Mutating an antibody Fv against a bacterial cytoplasmic protein

Target, a bacterial cytoplasmic protein or one domain of it: MSQHWFEVKSNEGIVEVMLGWDTPLQWYHMCIDFSIHSSEDPLYTNLAEPDPYSVTLEYLQSVLERFEITDIEIKPGTTGLYEELLKDKQLNR

Starting Fv: VH: QVQLVQSGAEVKKPGASVKVSCKASGYTILNHGMHWVRQAPGQGLEWMGYILPAVSVAKYNEKFKGKATMTSDTSASTAYMELSSLRSDDTAVYYCARDFMGLGMFPYWGQGTTVTVSS VL: DIVMTQSPSTLSASVGDRVTITCKASQSVDKYRAWYQQKPGKAPKLLISDALGYKSGVPSRFSGSGSGTEFTLTISSLQPDDFATYFCQQFYSDPYTFGQGTKLEIK

Modelled complex:
């Protein structure tokens, strides 16, 4: 399982974002929660998606945009994060 | 506040089965994985696997495949683990434990269910 | 499977002592590791994880450090409430595994 982990600004305040390739489940996972954990449930989890298996990197980028998170970018040819996440899947790690 | 309440102690004969329940409150069961961990008398902790209620998918430690079956009832906010074909070495305390942000670390545990298998 | 080996298996100490418990992983687990405390008849309690910098509201005398293959739990000044069994855990890869435990006893 890979983990890419950030503390960033959002339209909900300062949040922690954790995303990567989930090796046992064979999907990309992402979780967004307050940096000060005041809730028992996260602001976002891919587990709440209707079909977590269908979630793409492009969709995860759209979730980041919904939270107005600009310090993380999952786009080809930009920060390299997109390519790292594809590599994580390809190597199953 | 998160609370995990397990079903009571069980005494079983070899060859029987047992189903342990874990009722969750204080959070949305669909947003987290529920793991099971066993501890034989005087022994350490063994991770058995987990259920993801959101997709009704269970993943098992290979050691417990065929022994354990993990399920959930989302409407009852309850996870279950069934142990089949019980043997005396299945005697242990069985814990449910909730994960954290999709990571296999466990900030919340049930009180444990003692399963005793004796002839 | 990643084998987690704790040392020592048993540790005798007095209130006020500084103690260190070591966990060695058979391969790197990166930051995907945690420490638990367990008292007799009770469920384990998560103390510290290096993932997300997690601490479970534990006293500041508890600290963790180390690498992906060797890491420690340190209690800087033992209190009576600290006598328990301690387990390390990896959650880097399936199956998740625990150390065999370290029993911390009053001297």
């Amino acid at each position: 399982m890979s983990q890419h982990w950030f503390e960033v600004k959002s339209n909900e305040g300062i949040v922690e974002v954790m995303l990567g390739w989930d090796t046992p489940l064979q999907w990309y996972h992402m979780c967004i929660d307050f940096s000060i954990h005041s809730s028992e449930d996260p602001l976002y989890t891919n587990l709440a998606e209707p079909d977590p298996y269908s979630v793409t990197l492009e969709y995860l980028q759209s979730v980041l945009e919904r939270f107005e998170i600009t310090d993380i970018e999952i786009k080809p040819g930009t920060t390299g994060l997109y390519e790292e996440l594809l590599k994580d899947k390809q190597l199953n790690r | 506040q998160v609370q995990l309440v397990q079903s009571g102690a069980e005494v079983k004969k070899p060859g029987a089965s047992v189903k342990v329940s874990c009722k969750a409150s204080g959070y949305t069961i669909l947003n987290h994985g529920m793991h099971w961990v066993r501890q034989a008398p005087g022994q350490g902790l063994e991770w058995m696997g987990y259920i993801l209620p959101a997709v009704s998918v269970a993943k098992y430690n290979e050691k417990f495949k065929g022994k354990a079956t993990m399920t959930s009832d989302t409407s009852a906010s309850t996870a279950y683990m069934e142990l089949s074909s019980l043997r005396s070495d299945d005697t242990a305390v069985y814990y449910c434990a909730r994960d954290f942000m999709g990571l296999g670390m466990f900030p919340y545990w049930g009180q444990g269910t003692t399963v005793t298998v004796s002839s | 499977d990643i084998v987690m080996t704790q040392s020592p298996s048993t540790l005798s100490a007095s209130v006020g002592d500084r103690v260190t418990i070591t966990c060695k992983a058979s391969q790197s687990v990166d930051k995907y590791r945690a420490w638990y405390q367990q008292k007799p008849g009770k469920a384990p309690k998560l103390l510290i994880s290096d993932a997300l910098g997690y601490k479970s509201g534990v006293p500041s005398r508890f600290s963790g450090s180390g690498s992906g293959t060797e890491f420690t739990l340190t209690i800087s000044s033992l209190q009576p409430d600290d006598f328990a069994t301690y387990f390390c855990q990896q959650f880097y890869s399936d199956p998740y595994t625990f150390g065999q435990g370290t029993k911390l006893e009053i001297k």

Numbering is sequential along each chain. Binder residues carry VH or VL, and all others belong to the target. The site includes an acidic loop (Glu40, Asp41, Pro42), a hydrophobic patch (Leu25, Trp27, Leu47, Pro52) and a strand surface (Trp5, Met18, Cys31, Asp33). Every structure and outcome here is computed, and none is measured. Each mutant is made from the current lead, initially the starting Fv.

Problem: VH Tyr50 grazes Pro24 and Leu25, VL Tyr32 hydrogen-bonds to the Gln3 backbone, and VL Leu52 rests on Trp5. Do VH Tyr50→Phe, VL Tyr32→Pro and VL Leu52→Ile raise, lower or preserve binding?

Solution: They roughly preserve predicted binding, and the lead stays. VH Phe50 packs against Leu25, perhaps offsetting the lost Gln3 bond and Trp5 contact.

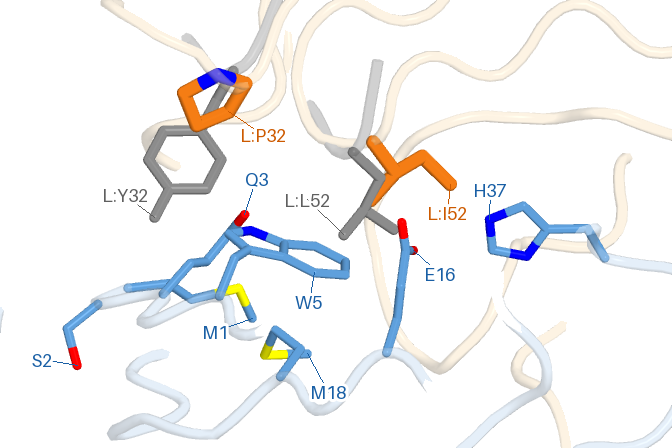
VL Leu52→Ile and VL Tyr32→Pro near Gln3, Trp5 and Glu16, with old side chains gray, new ones orange and target residues blue. Each close-up shows one of several predicted models, with close polar atoms joined by dashes; the text goes by what most predictions agree on, which may be fewer bonds.

Problem: VH Gly26 brushes Glu40, VH Tyr27 lies against it, and VL Phe91 has no steady contact. Does binding rise after VH Gly26→Ala, VH Tyr27→Arg and VL Phe91→Val?

Solution: No, predicted binding falls sharply. No reliable pose emerges, so contacts cannot explain why.

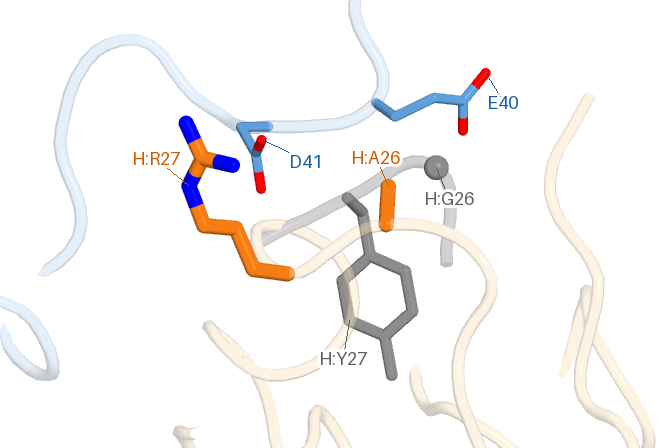
VH Tyr27→Arg and VH Gly26→Ala, laid onto the earlier pose beside Glu40 and Asp41.

Problem: VH Val55 sits against Trp27 and Pro52. Does VH Val55→Trp, with VH Tyr27→His and VL Phe91→Trp, leave affinity intact?

Solution: No, predicted affinity drops. Tryptophan may crowd the patch, but the pose is too uncertain to tell.

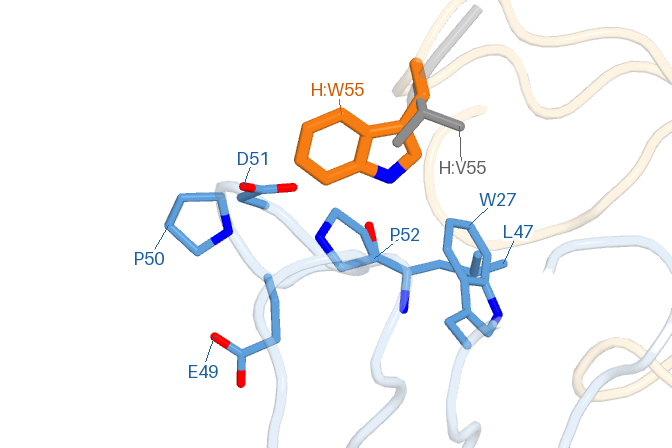
VH Val55→Trp, laid onto the earlier pose near Trp27, Leu47 and Pro52.

Problem: VH Asn31 hydrogen-bonds to Asp41 and touches Thr45, while VH His32 bonds to the Glu40 backbone. Does binding go up, down or stay flat with VH Asn31→Tyr, VH His32→Tyr and VL Tyr32→Asn?

Solution: Up, by a large predicted margin, and this mutant becomes the current lead. VH Tyr31 spreads over Asp41, Pro42, Thr45 and Ala48. VH Tyr32 keeps the backbone bond and adds Pro42, while VL Asn32 bonds to Gln3. The two rings probably help by covering more surface, though no mutation is tested alone.

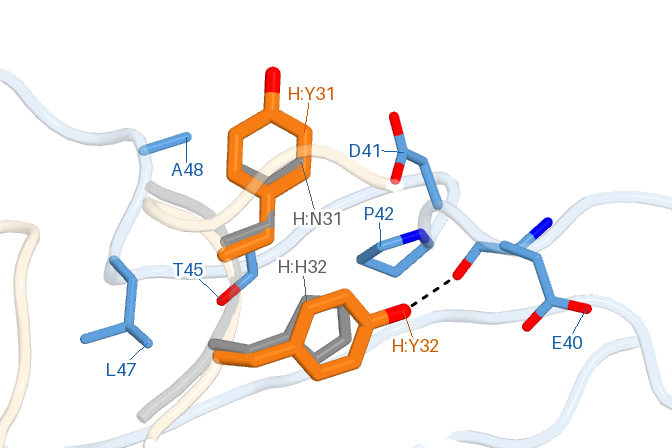
VH Asn31→Tyr and VH His32→Tyr beside Glu40, Asp41, Pro42 and Thr45.

Problem: VH Phe100 has no steady contact, VH Gly102 grazes Met1, and VL Asn32 bonds to Gln3. Do VH Phe100→Asp, VH Gly102→Glu and VL Asn32→Tyr weaken the interaction?

Solution: Yes, they weaken the modelled interaction. The new acids hydrogen-bond to His37 and Thr45, but VH Asp100 lies near Asp33 and VH Glu102 near Asp22. Repulsion between like charges likely outweighs the bonds.

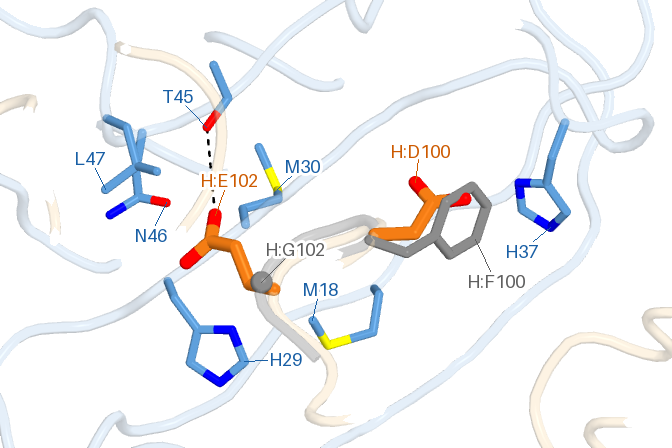
VH Gly102→Glu and VH Phe100→Asp near His37, Thr45 and Leu47.

Problem: VH Leu30 brushes Leu47, and VH Met101 lies across Glu16, Cys31 and Asp33. Do VH Leu30→Glu, VH Val55→Ile and VH Met101→Tyr raise, lower or preserve binding?

Solution: They lower predicted binding. VH Tyr101 keeps Cys31 and bonds to the Ser35 backbone, but VH Ile55 loses Pro52 and the pose shifts. The larger side chains may fit less well.

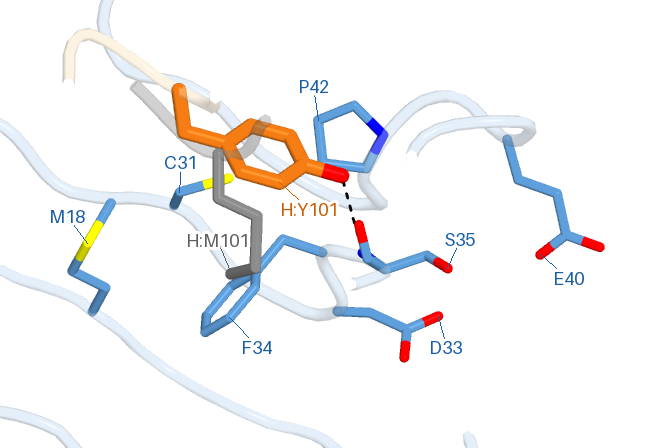
VH Met101→Tyr beside Cys31, Asp33 and Ser35.

Problem: VH Leu30, VH Gly102 and VL Ala51 skim Leu47, Met1 and Trp5, respectively. Does binding rise after VH Leu30→Thr, VH Gly102→Leu and VL Ala51→Val?

Solution: Yes, predicted binding rises, and this mutant becomes the current lead. VH Leu102 reaches Leu47, VL Val51 settles against Trp5, and VH Met101 trades Glu16 and Asp33 for Met18. Burying more hydrophobic surface is the likely benefit.

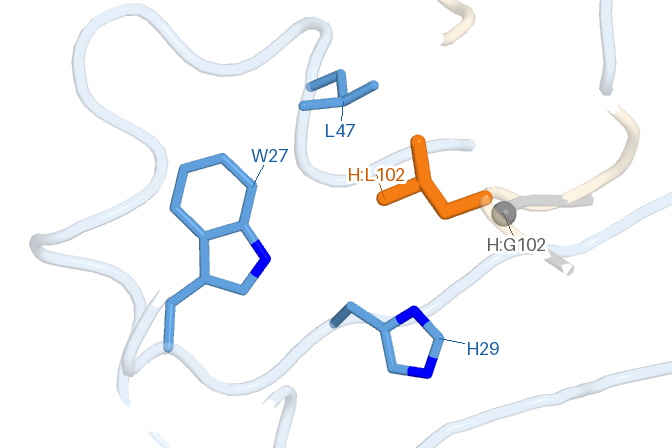
VH Gly102→Leu near Trp27, His29 and Leu47.

Problem: VH Thr28 hydrogen-bonds to Asp41 through both its backbone and its side chain, while VH Thr30 grazes Leu47 and VL Asn32 now grazes Gln3. Do VH Thr28→Asn, VH Thr30→Val and VL Asn32→Thr leave affinity intact?

Solution: No, predicted affinity drops steeply. VH Asn28 keeps only the backbone bond, and the other two positions stay marginal. This suggests that the hydroxyl bond to the Asp41 carboxylate matters.

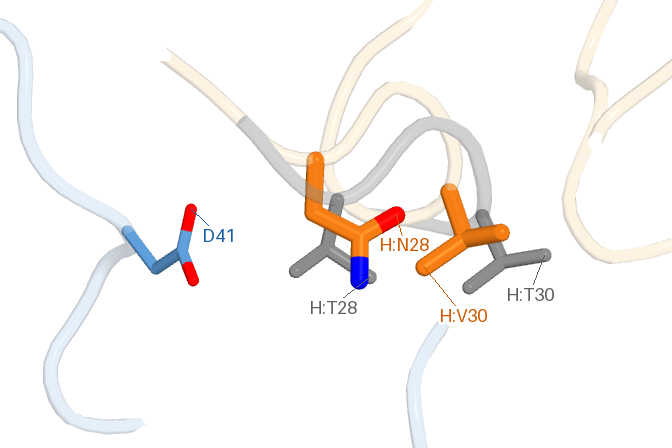
VH Thr28→Asn and VH Thr30→Val beside Asp41.

Problem: VH Tyr27 now brushes Asp41, VH Leu103 nestles among Met1, Gln3, Trp5 and Met18, and VL Ser56 has no steady contact. Is binding up, down or flat with VH Tyr27→Gly, VH Leu103→Tyr and VL Ser56→Thr?

Solution: Down, in the prediction. VH Tyr103 loses Met1, the pose shifts, and the VH Thr28 backbone bonds to Ser39 instead of Asp41. A looser CDR-H1 or a bulkier CDR-H3 could be responsible.

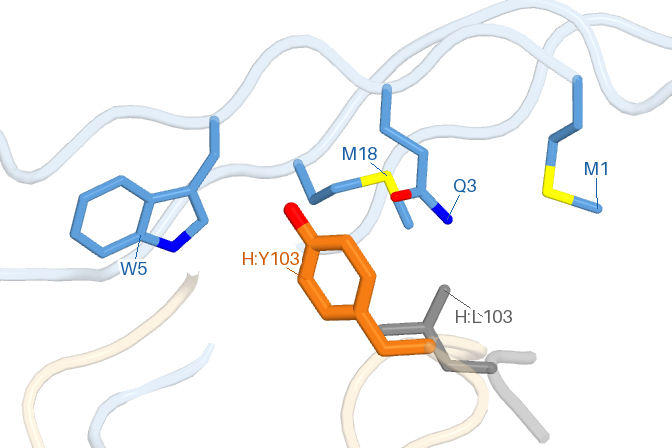
VH Leu103→Tyr among Met1, Gln3, Trp5 and Met18.

Problem: VH Tyr32 holds the Glu40 backbone and Pro42, VH Met101 touches Trp5, Met18 and Cys31, and VH Leu102 meets Leu47. Do VH Tyr32→Phe, VH Met101→Val and VH Leu102→Pro weaken the interaction?

Solution: No, the modelled interaction is essentially unaffected, and the lead stays. VH Phe32 loses the hydrogen bond but keeps Pro42, so the ring may matter more than its hydroxyl. VH Pro102 packs against Met18 and His29, perhaps compensating for the shorter reach of VH Val101.

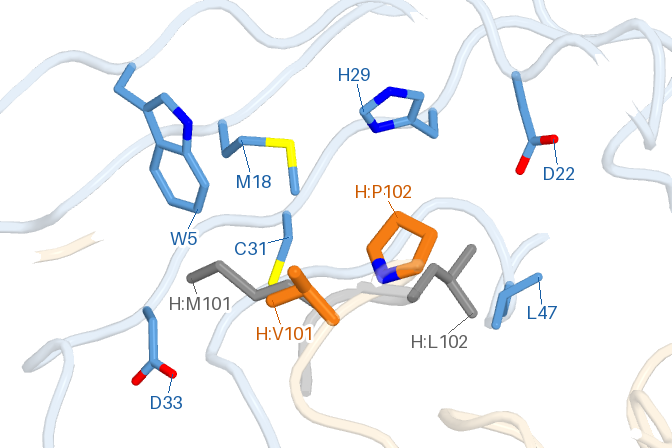
VH Met101→Val and VH Leu102→Pro near Met18, His29, Cys31 and Leu47.

Problem: VH Lys59 bonds to the Pro24 backbone, and VH Leu103 lies against Trp5 and Met18. Do VH Thr30→Trp, VH Lys59→Tyr and VH Leu103→Glu raise, lower or preserve binding?

Solution: They lower computed binding. VH Trp30 adds little, and VH Tyr59 touches Pro24 without the bond. VH Glu103 bonds to Gln3 but puts a charge against nonpolar Trp5 and Met18, which is probably costly.

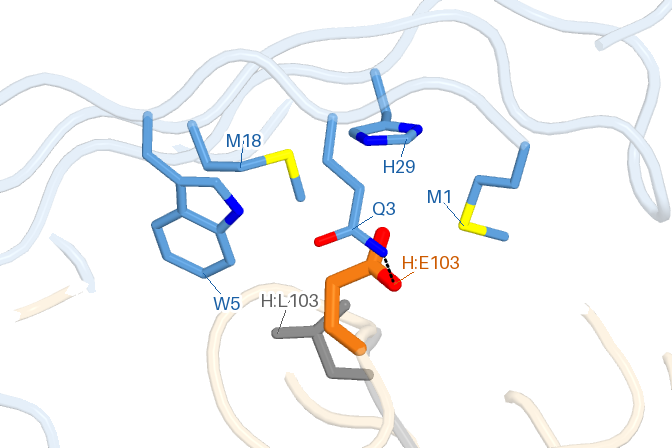
VH Leu103→Glu beside Gln3, Trp5 and Met18.

Problem: VH Tyr32 holds the acidic loop, VH Val55 touches Trp27, Pro52 and Tyr53, and VL Val51 meets Trp5. Does binding rise after VH Tyr32→Ile, VH Val55→Met and VL Val51→Gly?

Solution: No, predicted binding falls sharply. VH Ile32 and VL Gly51 make no steady contact, VH Met55 keeps only Trp27, and the pose shifts. Loosening three parts of the site together likely explains the large loss.

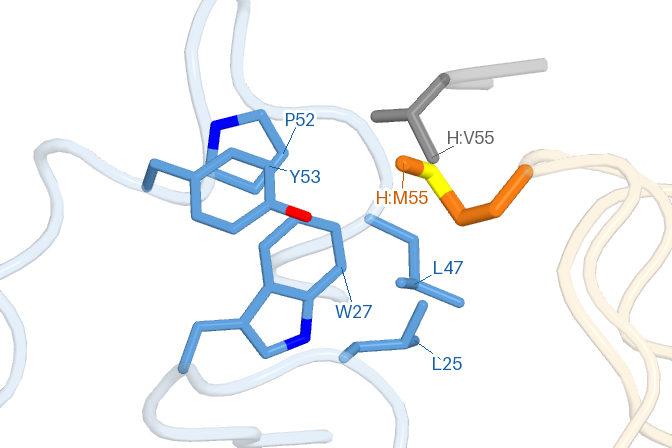
VH Val55→Met near Trp27, Pro52 and Tyr53.

Problem: VH Val55 sits on the hydrophobic patch, and VL Val51 and VL Leu52 share Trp5. Do VH Val55→Gly, VL Val51→Met and VL Leu52→His leave affinity intact?

Solution: No, expected affinity drops. Both new VL residues keep Trp5, and VL His52 bonds to Glu16. The likelier cause is VH Gly55, which has no side chain to cover the patch; nearby CDR-H2 contacts with Pro24, Leu25 and Leu47 also disappear.

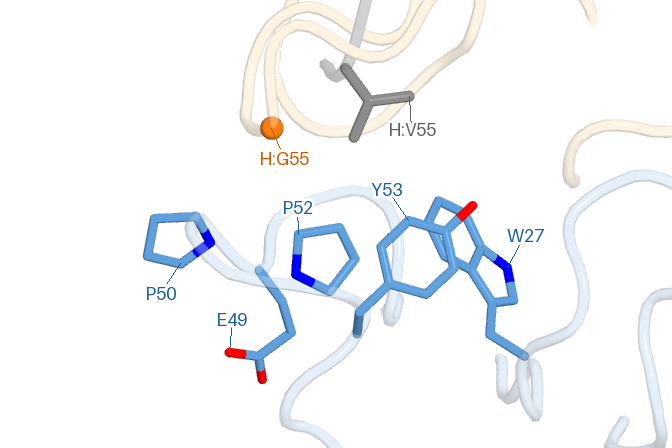
VH Val55→Gly near Trp27, Pro50, Pro52 and Tyr53.

Problem: VH Tyr27 brushes Asp41, VH Tyr31 covers Asp41, Thr45 and Ala48, and VH Leu52 meets Leu25 and Trp27. Is binding up, down or flat with VH Tyr27→Asp, VH Tyr31→Gly and VH Leu52→Phe?

Solution: Far down, in the prediction. Removing two rings and adding an acid beside the acidic loop may hurt, but there is no dependable pose to support this.

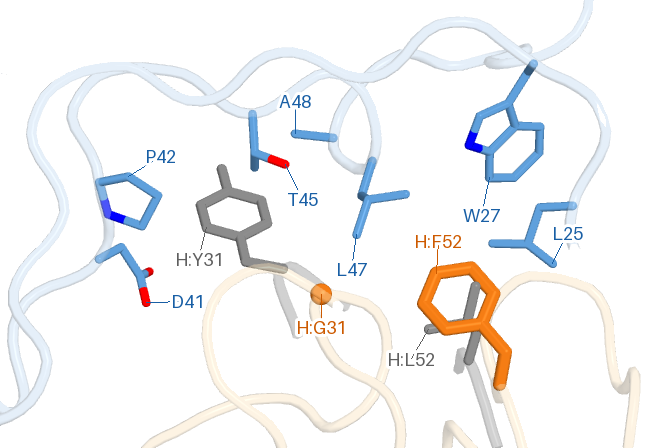
VH Tyr31→Gly and VH Leu52→Phe with Leu25, Trp27, Asp41 and Thr45.

Problem: VH Tyr32 contacts Glu40 and Pro42, and VH Leu52 contacts Leu25 and Trp27. Do VH Tyr32→Lys, VH Leu52→Met and VL Ser56→Asn weaken the interaction?

Solution: Yes, they greatly weaken the modelled interaction. VH Lys32 forms a salt bridge with Asp33, VH Met52 moves to Leu47, and VH Thr28 loses both Asp41 bonds in a shifted pose. One charge pair apparently cannot replace the original fit.

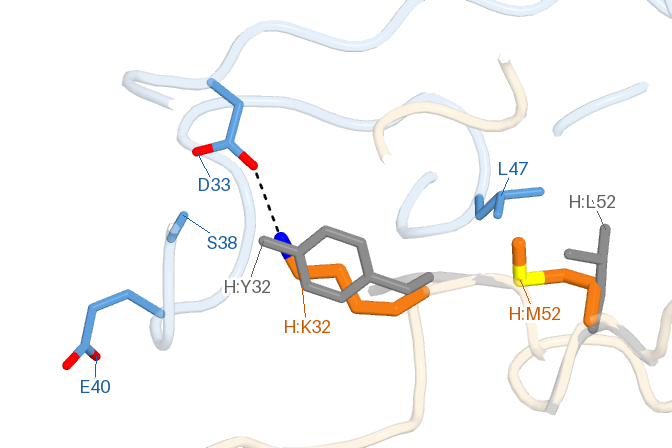
VH Tyr32→Lys and VH Leu52→Met near Asp33, Glu40 and Leu47, with the old binder laid onto the new pose.

Problem: VH Tyr31 spans Asp41, Thr45 and Ala48, VH Val57 skims Leu25 and Tyr53, and VH Phe100 grazes Asp33. Do VH Tyr31→Asn, VH Val57→Ala and VH Phe100→Ile raise, lower or preserve binding?

Solution: They lower predicted binding. VH Asn31 bonds to Asp41 but misses Ala48, VH Ala57 loses contact, and VH Ile100 meets Ser38. Tyrosine's broad packing again seems worth more than asparagine's hydrogen bond.

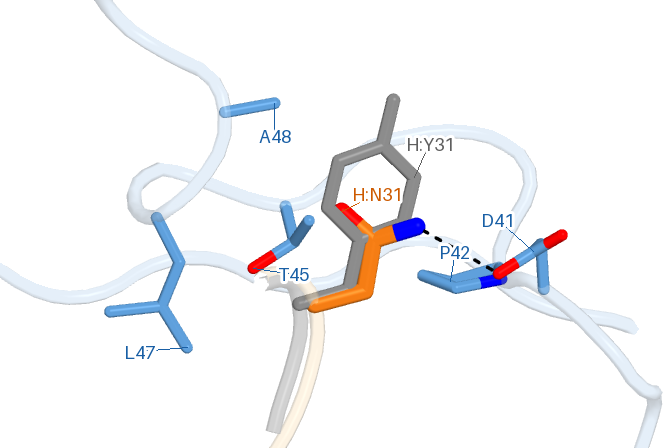
VH Tyr31→Asn beside Asp41, Pro42, Thr45 and Ala48.

The best design is the seventh mutant, predicted to bind far better than the start, with a confidently modelled interface. It carries VH Leu30→Thr, VH Asn31→Tyr, VH His32→Tyr, VH Gly102→Leu, VL Tyr32→Asn and VL Ala51→Val.

Final Fv: VH: QVQLVQSGAEVKKPGASVKVSCKASGYTITYYGMHWVRQAPGQGLEWMGYILPAVSVAKYNEKFKGKATMTSDTSASTAYMELSSLRSDDTAVYYCARDFMLLGMFPYWGQGTTVTVSS VL: DIVMTQSPSTLSASVGDRVTITCKASQSVDKNRAWYQQKPGKAPKLLISDVLGYKSGVPSRFSGSGSGTEFTLTISSLQPDDFATYFCQQFYSDPYTFGQGTKLEIK

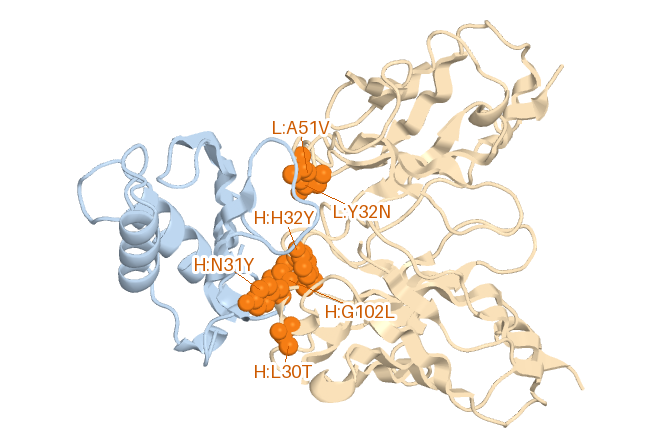
The final complex, with the target pale blue, the binder pale orange and side chains that differ from the start as orange spheres.

What does this target want? Because the mutations come in groups, each preference is an inference. At the acidic loop, the predictions favor VH Thr28 bonding twice to Asp41, tyrosine at VH 31, and tyrosine or phenylalanine at VH 32 against Pro42. On the hydrophobic patch they favor aliphatic side chains (VH Leu52, VH Ala54, VH Val55 and VH Leu102), with VH Lys59 bonding to the Pro24 backbone. Around Trp5 and Met18 they favor nonpolar VH Leu103, VL Val51 and VL Leu52, while VH Met101 and VH Leu102 tolerate joint replacement by valine and proline.

The predictions disfavor added acids in CDR-H3, resizing VH Val55, and replacing VH Tyr27 or removing the rings at VH 31 and VH 32. They also disfavor gaining a hydrogen bond or salt bridge at the cost of the existing fit.